Q: What are the two sequences?

A: The target is a bacterial inositol monophosphatase family protein: MNMRALLEDACDVIQSALPAIFERRYSIRYKEDGSPVTEADIFIERLIGDWLRQRLHGVVFVGEESHDHRAVDMGGYVVLMDPIDGTENFCSGLKEWGSCLSVWAGGQHLGSALMLPELGERLITGDKVIARQSRITGFSSSFDESILQGIREAGEYRVTGCAVYNLHSVITGSFKRFVNPKGACAWDLMPGLMLALENGCTVFVDDEVFDGKFLQPDRKYRIDIQR

The starting design is a helical minibinder of 78 residues: SSPSEALLEALMEVLPNMLDDGDSTSDLKAVAKIIEDQLKKVEKRADKKNDSKKSDKLKKIKKELKEVEHKVEKRDKN

Q: Where does the binder sit?

A: On a helical surface of the target, where hydrophobic V13, F43, L47 and W51 lie among polar and charged residues such as D9, S16, R24, R46, D50 and Q54. The binder covers it with its first two helices and neighbouring loops. All structures and binding effects here come from computation, with no measurement behind them. Each round compares one mutation with the baseline, the best design so far.

Q: What does V14T do, in the binder's first helix?

A: It is predicted to weaken binding. The binder's V14 rests against the target's D50 and W51, while threonine keeps only D50. The two side chains are similar in shape, but a hydroxyl replaces a methyl, which probably makes a poorer partner for the tryptophan ring. The starting design remains the baseline.

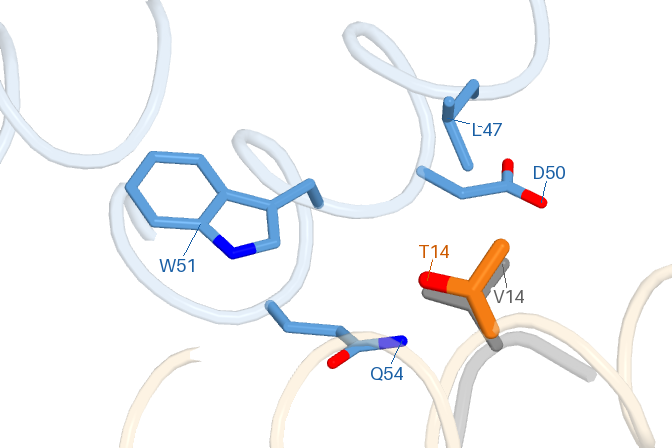
V14T near the target's L47, D50, W51 and Q54, with the old side chain in gray, the new one in orange and target residues in blue. Here and below, any dashes link polar atoms that lie close in one sampled model; the text counts only contacts that most of the models share.

Q: And M18V, one turn along that helix?

A: The variant is a far poorer predicted binder, and the mutation is dropped. The binder's M18 lies against the target's R46, but with valine the complex cannot be modelled reliably, so there are no new contacts to compare. A short, branched side chain may lack methionine's reach, and it is generally less comfortable in a helix.

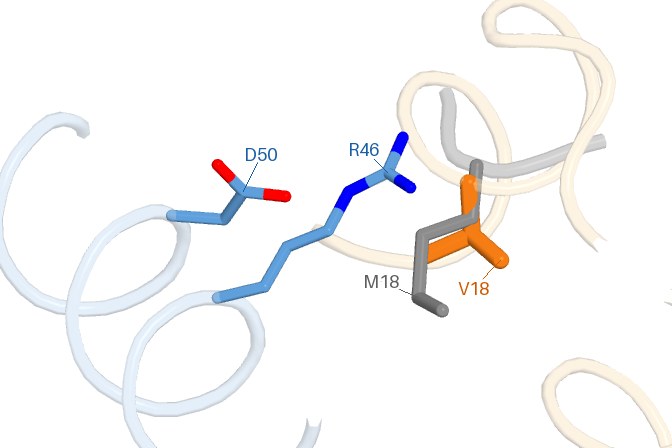
M18V beside the target's R46 and D50.

Q: How does S26R fare, in the binder's second helix?

A: Predicted affinity is lower, so serine stays. The binder's S26 hydrogen-bonds to the target's R24 through both backbone and side chain. Arginine keeps the backbone bond and adds a hydrogen bond to the target's E23 backbone and a salt bridge to its E39. However, it also presses a positive charge against R24. That repulsion and the lost serine bond plausibly outweigh the gains.

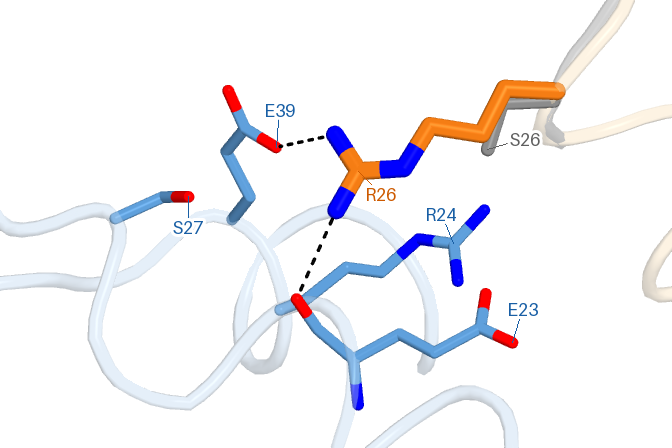
S26R among the target's E23, R24, S27 and E39.

Q: What about A30D, further along the second helix?

A: This is predicted to weaken binding and is set aside. The binder's A30 sits against the target's F43. Aspartate keeps that contact, reaches the target's A20 and forms a salt bridge with R24, but it also approaches the target's negative E23. Meanwhile the binder's S26 loses both hydrogen bonds to R24. The new salt bridge seems to come at the expense of a better arrangement.

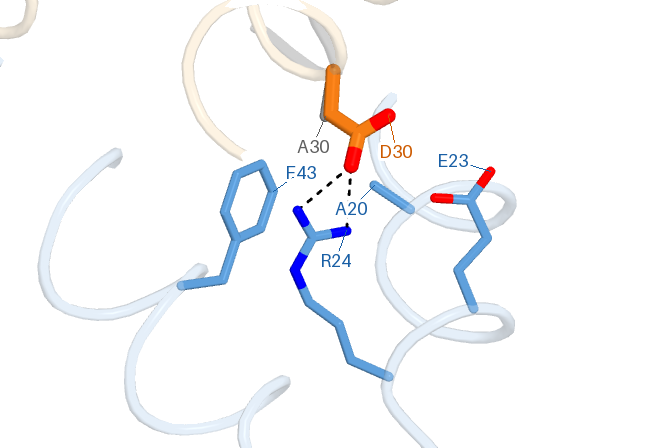
A30D with the target's A20, E23, R24 and F43.

Q: What happens with I34H, in the same helix?

A: Predicted affinity is about the same. The binder's I34 nestles against the target's S16, A17 and F43, whereas histidine meets P19 and A20 and hydrogen-bonds to E23. The binder slides, its L7 leaving the target's D9, V13 and W51 for S16 and A17, and its P3 reaching the target's D12. One set of contacts apparently substitutes for another, and the baseline keeps isoleucine.

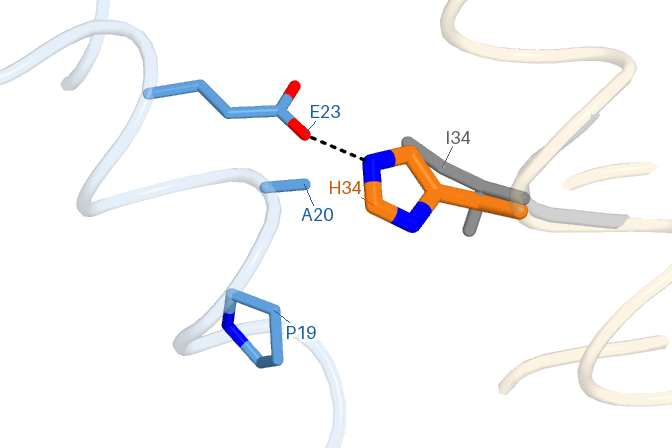
I34H near the target's P19, A20 and E23, with the old binder overlaid on the new pose.

Q: What does E13V do, in the binder's first helix?

A: It is predicted to strengthen binding. Glutamate and valine both lie against the target's Q54, but now the binder's A10 reaches Q54 too, and its P3 touches the target's A5. The glutamate had no salt bridge to the target, so a compact, uncharged side chain may be easier to bury and let the helix settle closer. E13V enters the baseline.

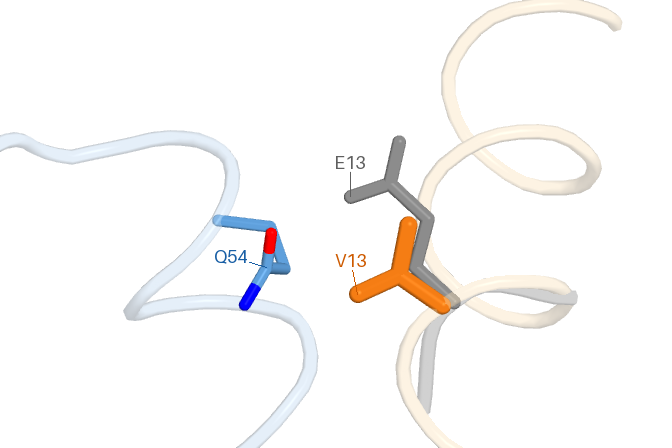
E13V next to the target's Q54.

Q: And L7I, near the start of that helix?

A: The result is a poorer predicted binder. The binder's L7 spans the target's D9, V13 and W51, while isoleucine retains only the target's V13. The binder's P3, A10 and L11 also lose their hold on the target's A5, Q54 and W51, respectively. Isoleucine has the same atoms as leucine but branches nearer the backbone, so shape is the likely cause. Leucine stays.

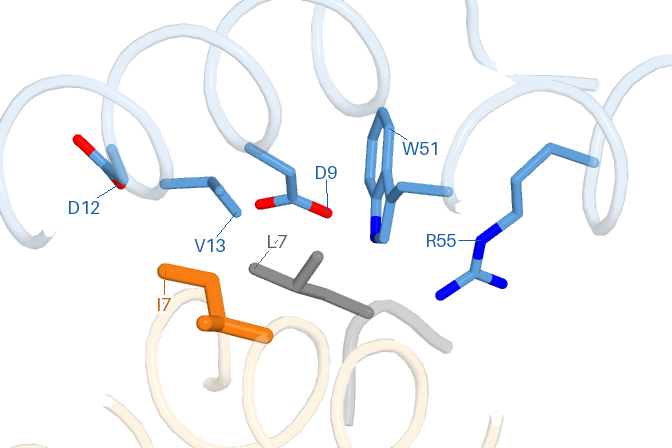
L7I among the target's D9, D12, V13, W51 and R55.

Q: How about Q38L, in the binder's second helix?

A: Predicted affinity is higher. The binder's Q38 hydrogen-bonded to the target's S16 in the starting design, but in the current baseline it only grazes D12 and S16. Leucine fits against both. The binder's S4 also gains backbone and side-chain hydrogen bonds to the target's D9, although its P3 leaves the target's A5. A snug nonpolar group seems more useful here than a loosely engaged amide. The baseline now carries E13V and Q38L.

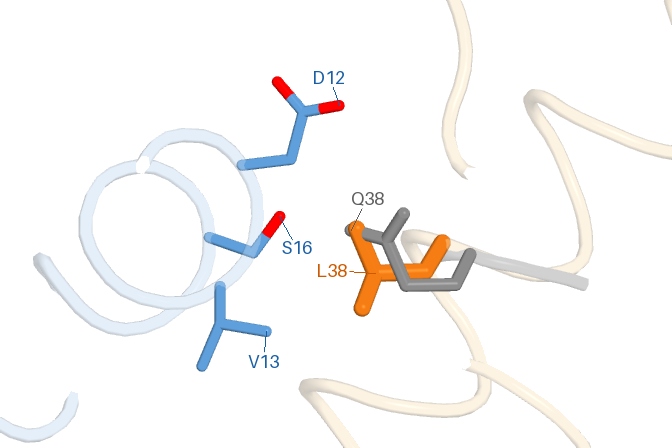
Q38L beside the target's D12, V13 and S16.

Q: What does S4N do, in the binder's opening loop?

A: It is predicted to weaken binding greatly and is not kept. The binder's S4 makes two hydrogen bonds to the target's D9, whereas asparagine merely brushes the target's S16. The binder moves, and its L7 and L11 come off the target's W51, while its A10 trades the target's Q54 for W51. New contacts from the binder's V14 to the target's L47, and from its N17 backbone to the target's R46, apparently cannot compensate. Serine's short hydroxyl and backbone probably hold D9 in a geometry that asparagine cannot match.

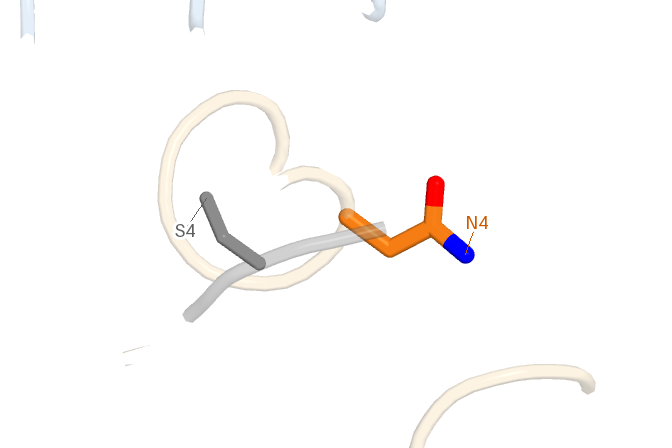
S4N, with the old binder overlaid on the new pose and no target residue near enough to draw.

Q: What does V14T do on the current baseline?

A: Here predicted affinity is much lower, so valine stays. Threonine gives up valine's packing against the target's D50 and W51 for a hydrogen bond to D50. The binder repositions, and its S4 and L7 lose the target's D9, despite gains that include a salt bridge from the binder's E9 to the target's R55. In both rounds threonine loses W51, which suggests that this position needs a nonpolar surface.

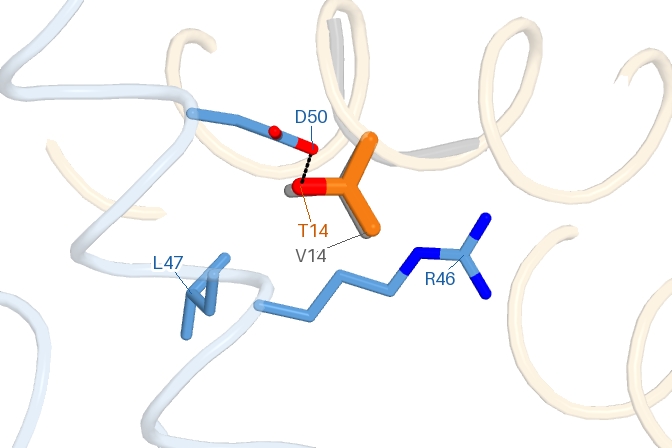
V14T near the target's R46, L47 and D50, with the old binder overlaid on the new pose.

Q: And A30D on this baseline?

A: It gives a far poorer predicted binder and is discarded. Alanine's contact with the target's F43 disappears, the aspartate only skims the target's R24, and the binder adopts another placement altogether. As before, a larger, charged side chain seems hard to accommodate beside the phenylalanine.

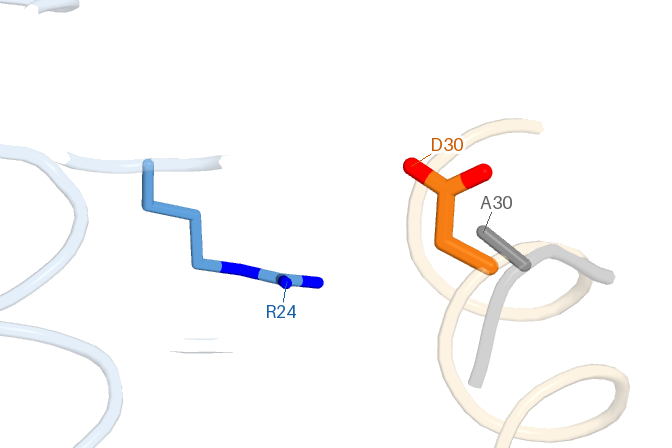
D30 of the A30D variant near the target's R24, with the old binder overlaid on the new pose.

Q: What about D27S, early in the binder's second helix?

A: Predicted affinity falls steeply, and the baseline is unchanged. The binder's D27 forms a salt bridge with the target's R24 while leaning on its F43. With serine, no dependable binding arrangement emerges. Losing the negative charge is a plausible cause, though the shorter side chain could matter too.

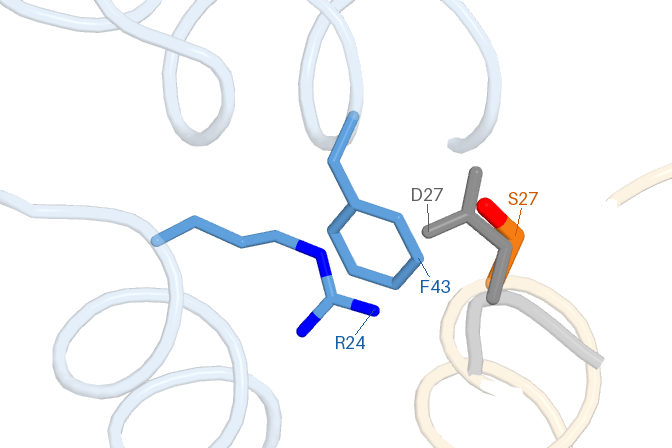
D27S with the target's R24 and F43, the variant overlaid on the earlier design's pose.

Q: And D27Q, at the same position?

A: It is predicted to weaken binding sharply, so aspartate stays. The binder docks differently, and in place of aspartate's contacts with the target's R24 and F43, glutamine makes only a glancing one with its E39. Since both a shorter and a longer neutral side chain fare badly, the charge pairing with R24 is probably what counts.

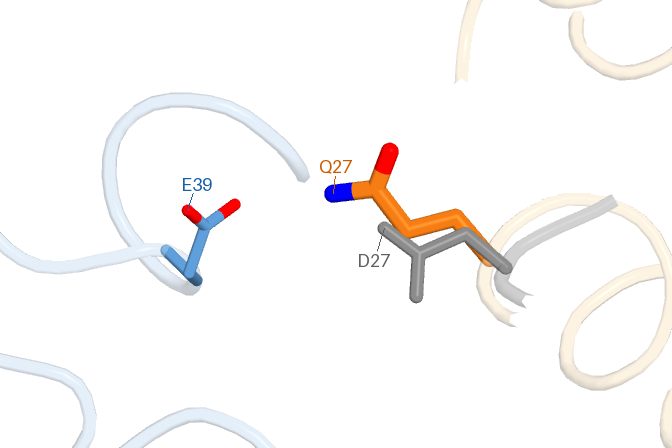
D27Q near the target's E39, with the old binder overlaid on the new pose.

Q: How does A30M fare?

A: The variant is a much poorer predicted binder and is not carried forward. Methionine keeps alanine's contact with the target's F43 and adds its A20, but two turns away the binder's L38 loses the target's D12 and S16. The extra bulk may prop the helix away from the surface. Together with A30D, this suggests that the position has room only for something small.

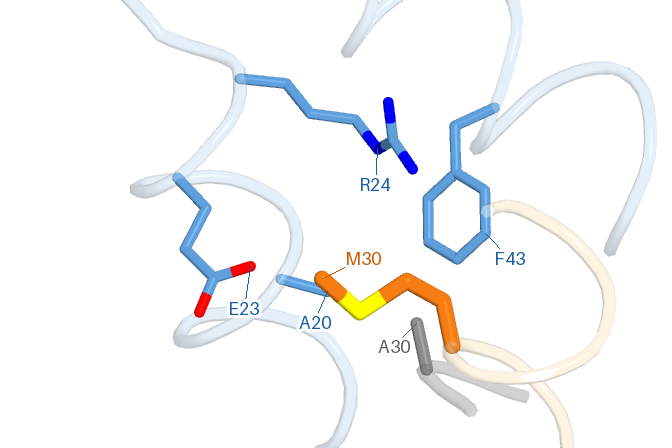
A30M among the target's A20, E23, R24 and F43.

Q: What does V31Q do, one residue along?

A: Predicted affinity is far lower, and valine is retained. The binder's V31 fits against the target's F43 and L47. Glutamine makes only faint contact with the target's R24 and F43, and the binder takes up a new orientation. A long polar side chain is probably a poor match for this hydrophobic patch, which offers its amide little to bond with.

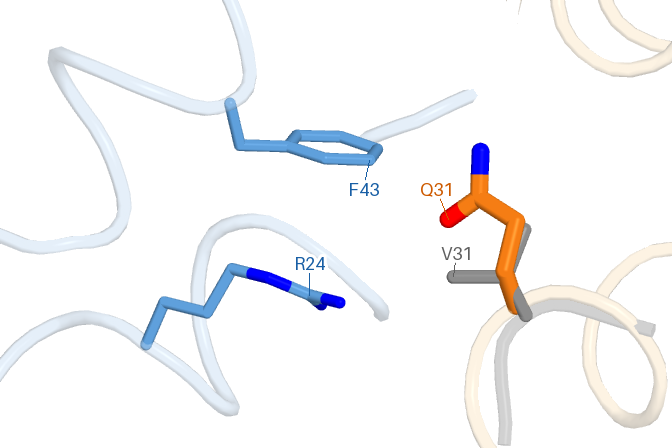
V31Q near the target's R24 and F43, with the old binder overlaid on the new pose.

Q: And S4P, in the binder's opening loop?

A: It is predicted to weaken binding severely and is dropped. Proline has neither a backbone NH nor a hydroxyl, so it cannot reproduce serine's hydrogen bonds to the target's D9, and it only grazes the target's S16. As the binder slips, its L7, A10 and L11 lose the target's D9, Q54 and W51, respectively, although A10 picks up W51 and the binder's N17 backbone bonds to the target's R46. The resemblance to S4N supports the idea that the D9 bonds hold this end in place.

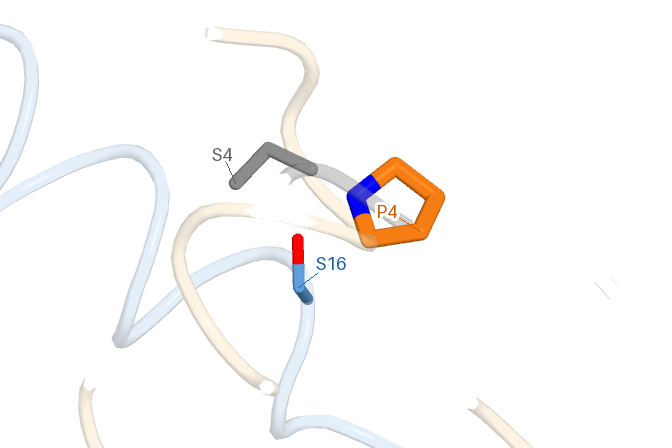
S4P near the target's S16, with the old binder overlaid on the new pose.

Q: Which design is best overall?

A: The one carrying E13V and Q38L. It is a far better predicted binder than the starting design, and its interface is modelled with confidence. Its sequence is: SSPSEALLEALMVVLPNMLDDGDSTSDLKAVAKIIEDLLKKVEKRADKKNDSKKSDKLKKIKKELKEVEHKVEKRDKN

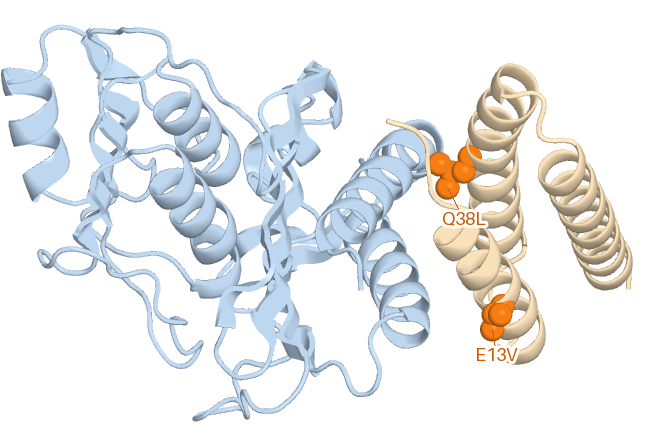
The final complex, with the target in pale blue, the binder in pale orange and the side chains changed from the start as orange spheres.

Q: What does this target want from a binder?

A: The predictions favor closely fitting nonpolar side chains, held in register by a few polar anchors. In the binder's first helix, that means leucine at 7 and valine at 14 against the target's W51, and valine at 13 against its Q54. In the second, it means a small alanine at 30 beside the target's F43, valine at 31 on its F43 and L47, and leucine at 38 against its D12 and S16.

The favored anchors are the binder's S4, bonding to the target's D9, and its S26 and D27, engaging the target's R24. The binder's D21 and D23 also pair with the target's R46, though neither was varied. Methionine is preferred to valine at binder position 18, while position 34 tolerates histidine with a change in placement.

The predictions argue against polar replacements at binder positions 14 and 31, bulk or charge at 30, isoleucine at 7, replacing the serine at 4, removing the charge at 27, and a positive charge beside the target's R24. A new contact is worth little if it displaces those that already hold the helices in place.